Interviewer: What is the target, and where is its site?

Designer: It is a DUF721 domain-containing protein, and the site is a largely helical surface with adjoining loops. The binder is a nanobody, with residues numbered sequentially along each chain. Nothing here is measured: all structures and binding effects are computed predictions.

Interviewer: The target sequence is: MSDKPIRLGDALRTFLEESKVGERLEEATVVPEWAERVGPRIAAVTTPLRVSRGTLLVAVRSSAWMMELRLMEREIVRRLNEGRQRGRIEKIRFVMSDDPHGKGE

The starting nanobody is: QVQLQESGGGLVQPGGSLRLSCAASGFTFSDVGMRWYRQAPGEEREFVAFISSTGGITNYADSVKGRFTISRDNGKNTLYLQMNSLKPEDTAVYFCVATRLLEGDSWGQGTQVTVSS

The two are predicted to dock like this:
């Protein structure tokens, strides 16, 4: 008689933990998808930074672009979520940045 | 000028298969994510599938997942949609879409797919 190396209860718990990690990993895939979803012109003036709890943080290089992108937020979110069952984005937070490594001002 | 030309639509029986193609020109195809949308009579356009510029990322609407496969050949500037296990509810005009949000998405003229016994 042999026991499996992993009990059913342990396998279920591991699966659930991997599903939570899978959700965060799927959520994070939005960062590399950003340019693909918004196109080259927007991608050139933005830097997607990270996703946390369904909020995508995006640095924007000018205030004019920030205002324009805020008006488009709902449409961008809809496009980011197309076909996405896990790791869906709820909103985007746009922040000003003239340079990702920039000095104050 | 961006041009997108779909082909491969037609009449097919339920359970059948079709492969749609979309020939692209007027932009650097390999830099652009691509999508398929469809529109049934009297309905709004519906997302079907997305593929990233390199093909590494794909997404599908729940209604087609497991039956449809999006792919691309960047050497031929062509987007594909393999449609298997077709159902009457898949009847629609299918559109190829180049994803460039700020410039305005570029849409093909569409190809009709009709699934009927």
């Amino acid at each position: 008689m042999s026991d499996k190396p992993i009990r059913l209860g342990d396998a279920l718990r591991t699966f659930l933990e991997e599903s939570k990690v899978g959700e965060r990993l799927e959520e994070a895939t939005v960062v590399p998808e950003w340019a693909e979803r918004v196109g080259p012109r927007i991608a050139a003036v933005t830097t997607p930074l990270r996703v946390s709890r369904g909020t995508l943080l995006v640095a924007v290089r000018s205030s004019a672009w920030m205002m324009e992108l805020r008006l488009m937020e709902r449409e961008i979110v809809r496009r980011l979520n197309e076909g996405r069952q896990r790791g869906r984005i709820e909103k985007i937070r746009f922040v000003m940045s003239d340079d990702p490594h920039g000095k104050g001002e | 000028q961006v041009q997108l030309q779909e082909s491969g639509g037609g009449l097919v029986q339920p359970g059948g298969s079709l492969r749609l193609s979309c020939a692209a020109s007027g932009f650097t195809f390999s830099d652009v994510g691509m999508r398929w949308y469809r529109q049934a009579p009297g309905e709004e356009r519906e997302f079907v599938a997305f593929i990233s510029s390199t093909g590494g990322i794909t997404n599908y609407a729940d209604s087609v997942k497991g039956r449809f496969t999006i792919s691309r050949d960047n050497g031929k500037n062509t987007l594909y949609l393999q449609m298997n296990s077709l159902k009457p509810e898949d009847t629609a005009v299918y559109f190829c879409v180049a994803t460039r949000l700020l410039e305005g998405d570029s849409w093909g003229q569409g190809t009709q797919v009709t699934v009927s016994s």

Could Leu102 to Ala, in CDR3, cost the binder some grip?

Designer: No, the predicted grip tightens greatly, making this the best design so far. Both side chains rest against the target's Arg41, Ile42 and Trp65. Since the partners are unchanged, I infer that alanine fits a spot where leucine is crowded.

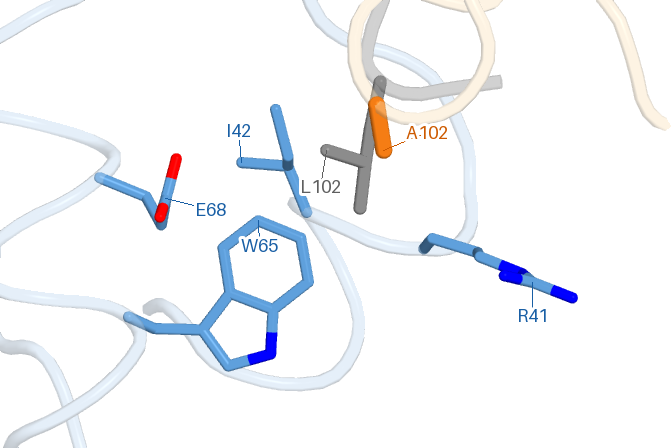
Leu102 to Ala near target Arg41, Ile42 and Trp65, with the old side chain gray, the new one orange and target residues blue. Each close-up shows one of several predicted models, with close polar atoms joined by dashes; the description keeps to bonds found in a majority of the models.

Interviewer: Building on that, does Thr99 to Phe in CDR3 improve binding?

Designer: No, a regression is predicted, so threonine stays. Phenylalanine keeps the contact with target Arg37 and reaches Arg79, but the backbone hydrogen bond between binder Leu101 and target Val38 disappears. The bulky ring may displace the loop.

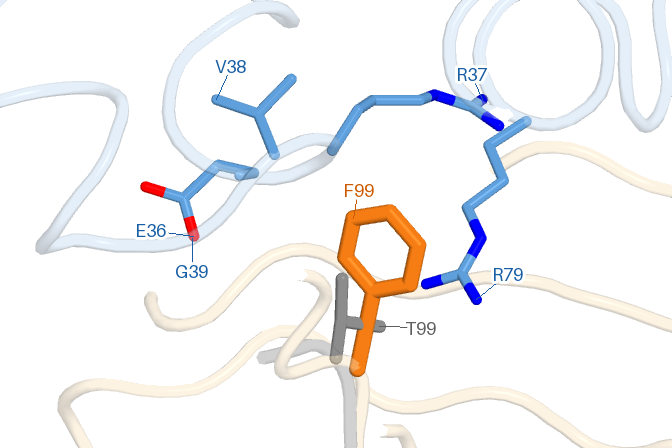
Thr99 to Phe beside target Arg37, Val38 and Arg79.

Interviewer: Does Glu103 to Trp, also in CDR3, confer better recognition?

Designer: No, modelled recognition worsens sharply. Tryptophan lies against target Arg41 as glutamate does, but binder Ala102 loses touch with that arginine, and binder Leu101 loses its backbone bond. A negative charge beside the arginine may help seat the loop.

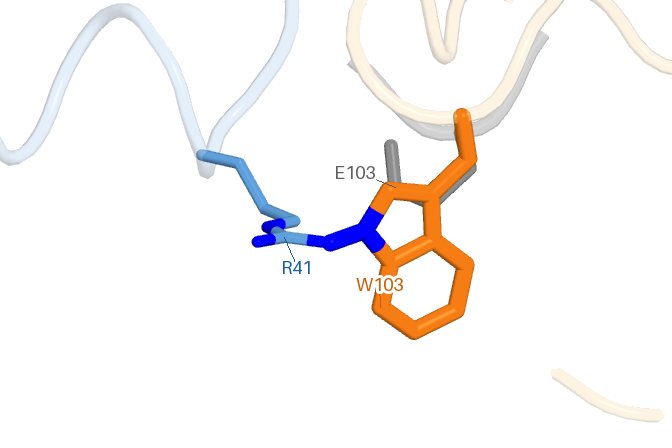
Glu103 to Trp beside target Arg41.

Interviewer: Could Asp31 to Asn in CDR1 loosen the grip?

Designer: No, the predicted grip stays about as before, and the mutation is not kept. Aspartate only grazes target Pro40, and asparagine has no lasting contact, so this charge seems to matter little.

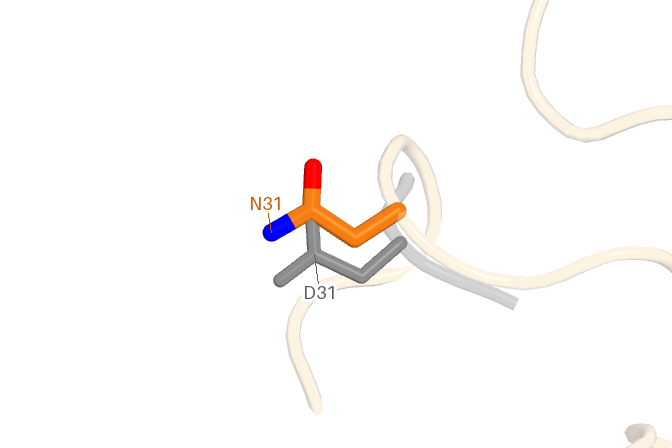
Asp31 to Asn, with no target residue near enough to draw.

Interviewer: Is Thr58 to Ala in CDR2 an improvement?

Designer: No, computed binding is hardly better or worse. Neither residue steadily engages the target, and threonine remains.

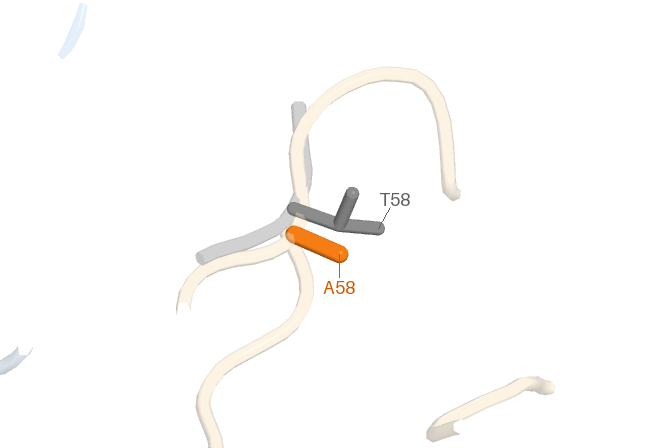
Thr58 to Ala, with no target residue near enough to draw.

Interviewer: Does Asn59 to Lys in CDR2 improve recognition?

Designer: Yes, predicted recognition improves, and this becomes the best design so far. Asparagine's hydrogen bond to target Arg37 gives way to a salt bridge with target Glu33, while contact with Gly83 persists. The new charge pair apparently outweighs placing lysine near the target's positive Arg84.

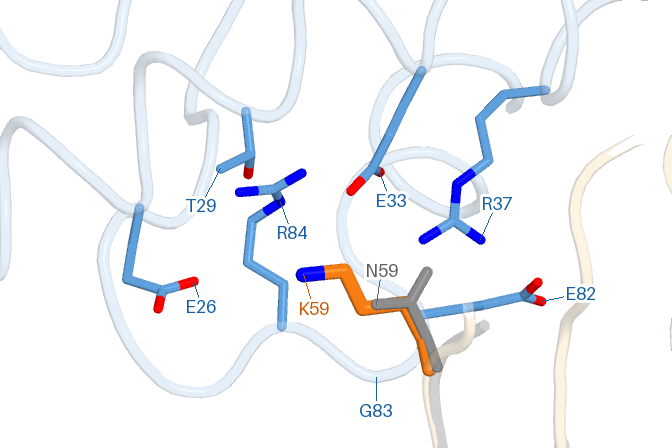
Asn59 to Lys among target Glu33, Arg37, Gly83 and Arg84.

Interviewer: With Ala102 and Lys59 in the binder, could Phe50 to Lys in CDR2 cost some grip?

Designer: Yes, the expected grip loosens greatly, and the binder can no longer be placed reliably. Phenylalanine lies against target Glu36 and Arg37. Losing its broad face and adding positive charge near the arginine could both hurt, though lysine's contacts are unknown.

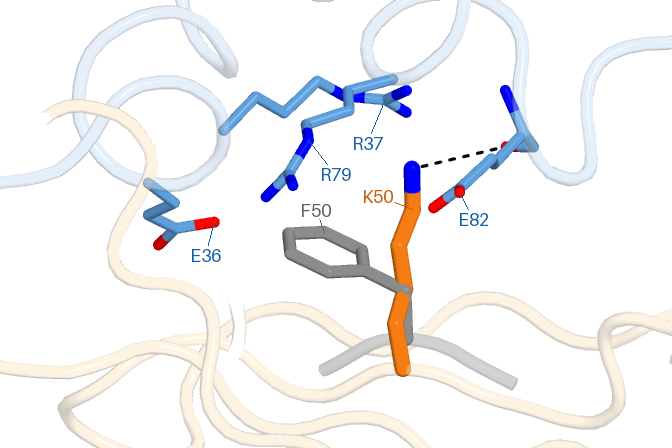
Phe50 to Lys near target Glu36, Arg37, Arg79 and Glu82.

Interviewer: Does the design with Asp105 to Ser in CDR3 bind better?

Designer: No, it is a large predicted regression. The salt bridge to target Arg79 becomes a hydrogen bond. Binder Arg35 and Tyr37 gain some packing, but a neutral hydroxyl seems a poor substitute for a charge that balances the arginine.

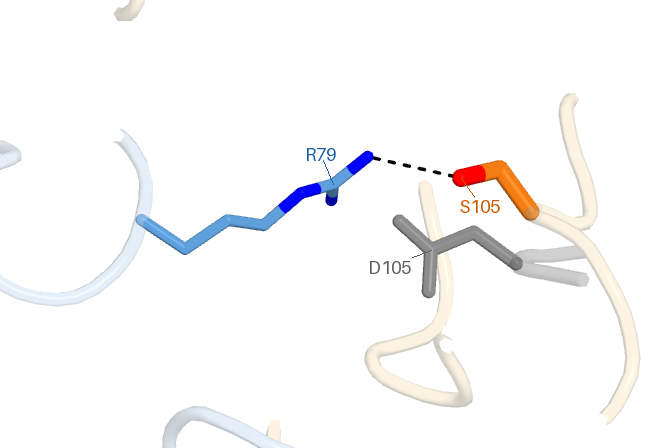
Asp105 to Ser beside target Arg79.

Interviewer: Does Ser53 to Ile in CDR2 help the binder recognize the target?

Designer: No, computed recognition is far worse. The backbone hydrogen bond to target Glu36 survives, but the side-chain bond is replaced by simple packing. That probably leaves the carboxylate against a greasy group with one less polar partner.

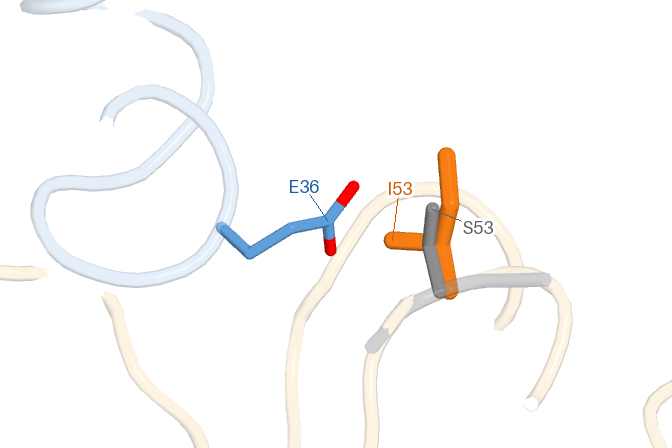
Ser53 to Ile beside target Glu36.

Interviewer: Might Ile57 to Val in CDR2 weaken the hold?

Designer: No, the modelled hold is much the same. Valine is a carbon smaller but still leans on target Glu33. With no clear gain, isoleucine stays.

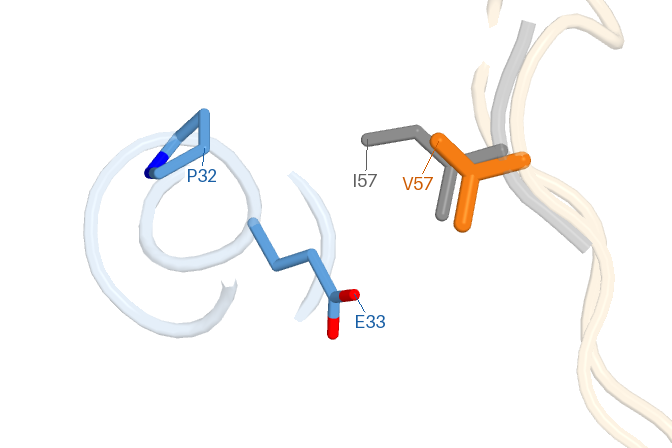
Ile57 to Val beside target Pro32 and Glu33.

Interviewer: Does Leu101 to Ile in CDR3 represent an improvement?

Designer: No, predicted binding falls. Leucine nestles among target Val38, Ile42, Met72, Ile76 and Arg79. Isoleucine loses Met72, Ile76 and the backbone bond to Val38. Branching closer to the backbone seems to suit this largely hydrophobic pocket less well.

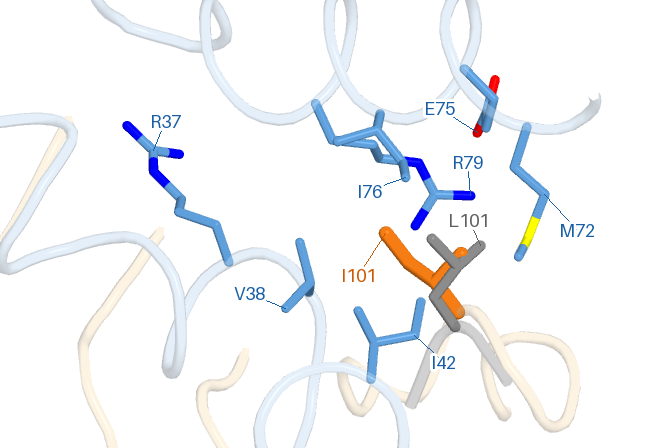
Leu101 to Ile among target Val38, Ile42, Met72, Ile76 and Arg79.

Interviewer: Does Thr99 to Ser in CDR3 confer improved recognition?

Designer: Yes, modelled recognition improves, giving a new best design so far. Threonine presses on target Arg37, whereas serine only brushes the target's Glu36 to Pro40 stretch and Arg79. Binder Val32 also gains packing against Pro40. Together with the phenylalanine result, this suggests that less bulk lets the surfaces settle together.

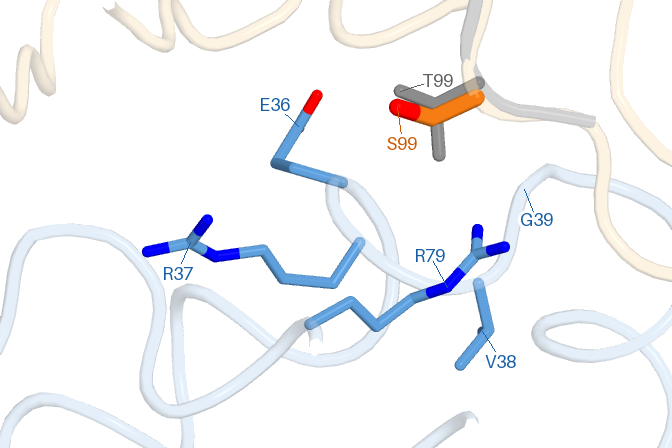
Thr99 to Ser near target Glu36, Arg37, Val38, Gly39 and Arg79.

Interviewer: With Ser99 carried forward in the binder, could Leu101 to Lys cost some grip?

Designer: Yes, the predicted grip loosens severely, and no dependable arrangement of the complex emerges. Lysine would bring a charge into the target pocket that leucine fills, around Val38, Ile42, Met72 and Ile76, where burying it is probably costly.

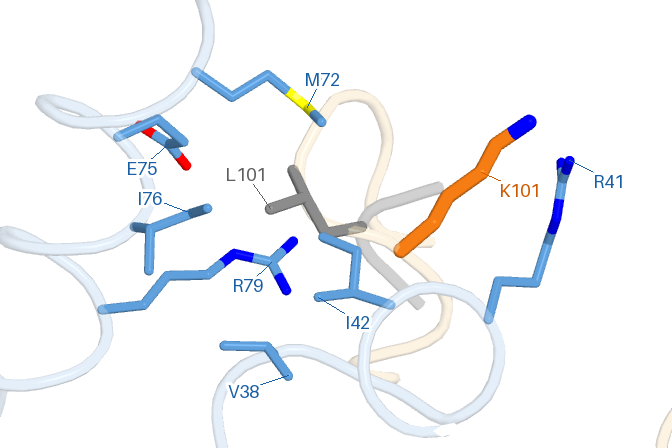
Leu101 to Lys among target Val38, Ile42, Met72 and Ile76.

Interviewer: Is Ile57 to Val an improvement in this newer background?

Designer: No, expected binding is again about level, so isoleucine remains. Valine now only skims target Glu33, which suggests that isoleucine's closer contact contributes little.

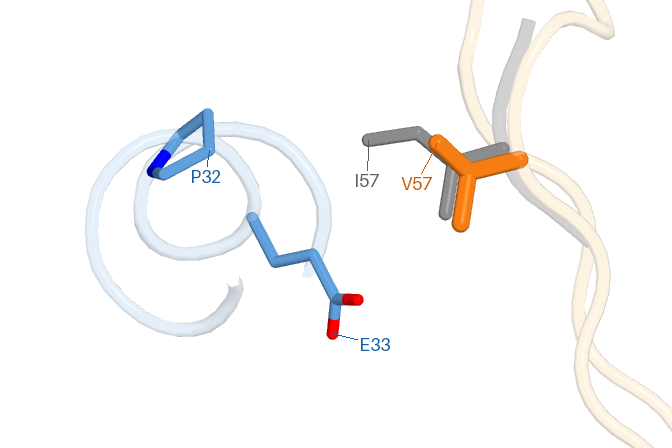
Ile57 to Val near target Pro32 and Glu33.

Interviewer: Does Glu103 to Val in CDR3 give better recognition?

Designer: No, predicted recognition worsens greatly, and the binder's placement becomes uncertain. Both a small and a large hydrophobic replacement fare badly beside target Arg41. That points to glutamate's charge or polarity, although its modelled contact is packing rather than a salt bridge.

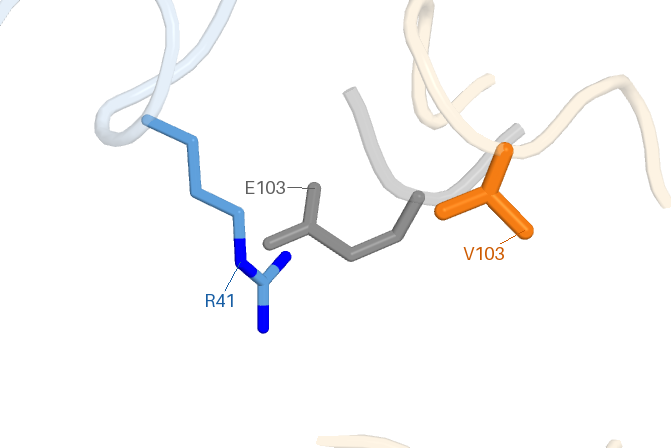
Glu103 to Val beside target Arg41.

Interviewer: Could Ser52 to Gly in CDR2 weaken the grip?

Designer: Yes, the computed grip loosens. Serine sits against target Glu36, which glycine scarcely reaches. Removing the side chain may also make the loop floppier.

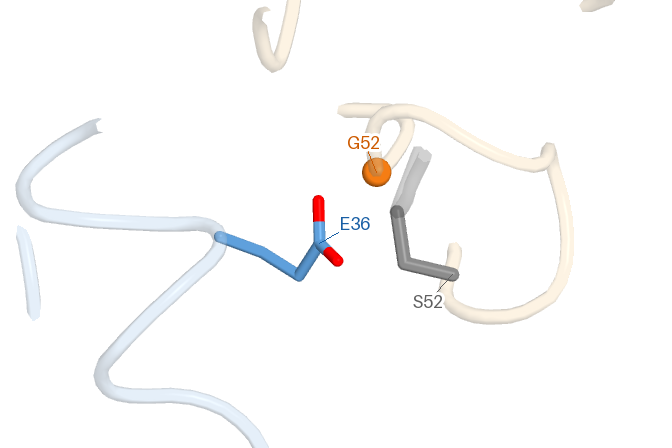
Ser52 to Gly beside target Glu36.

Interviewer: Does Ala102 to Val in CDR3 improve binding?

Designer: No, a large regression is predicted. Valine meets the same target residues, Arg41, Ile42 and Trp65, so those contacts alone don't explain it. Elsewhere, binder Val32 and Phe47 lose packing while Arg35 and Ile57 gain some, hinting at a shifted fit. As with leucine, I suspect too much bulk.

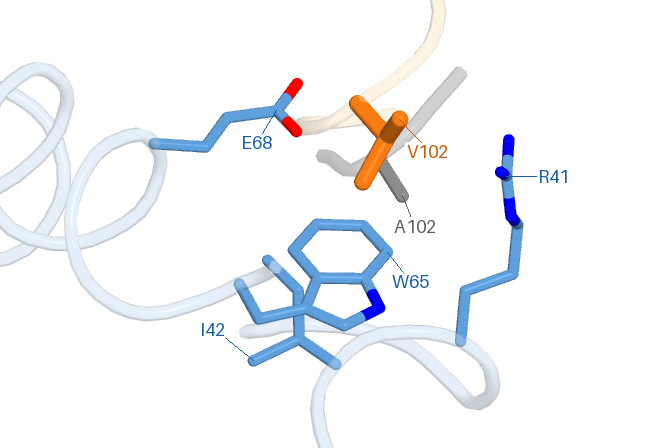
Ala102 to Val near target Arg41, Ile42 and Trp65.

Interviewer: Which design is best overall?

Designer: The one combining Leu102 to Ala, Asn59 to Lys and Thr99 to Ser. It is predicted to bind far better than the start, with a confidently modelled interface.

Its sequence is: QVQLQESGGGLVQPGGSLRLSCAASGFTFSDVGMRWYRQAPGEEREFVAFISSTGGITKYADSVKGRFTISRDNGKNTLYLQMNSLKPEDTAVYFCVASRLAEGDSWGQGTQVTVSS

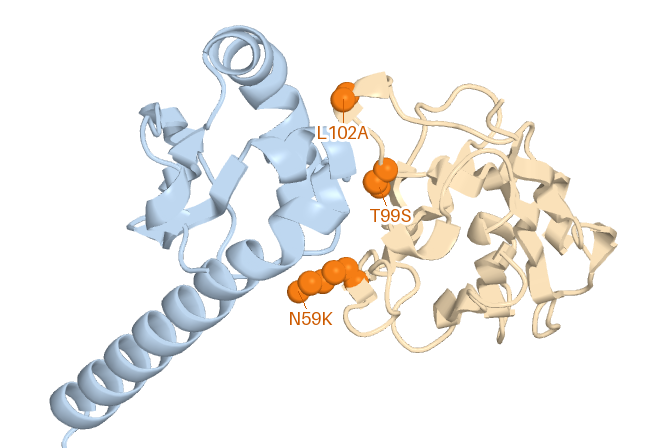
The whole final complex, with the target pale blue, the binder pale orange and the side chains that differ from the start as orange spheres.

Interviewer: What does this target want from a binder?

Designer: In CDR3, the predictions favor Leu101 filling the target's hydrophobic pocket and bonding to the backbone of its Val38, with small residues nearby: serine at 99 and alanine at 102. They also favor acidic Glu103 and Asp105 facing target Arg41 and Arg79.

In CDR2, they favor Phe50 against target Glu36 and Arg37, serines at 52 and 53 beside that same glutamate, and Lys59 pairing with target Glu33. Binder Arg35, Tyr37 and Phe47 meet target Glu82, and binder Asp62 meets target Gln85, but no mutation tests their importance. Binder positions 31, 57 and 58 tolerate the modest changes tried.

The predictions argue against adding bulk to the binder at 99 or 102, putting charge or early branching at 101, replacing the ring at 50 with lysine, removing the serines at 52 or 53, or giving up the acids at 103 or 105.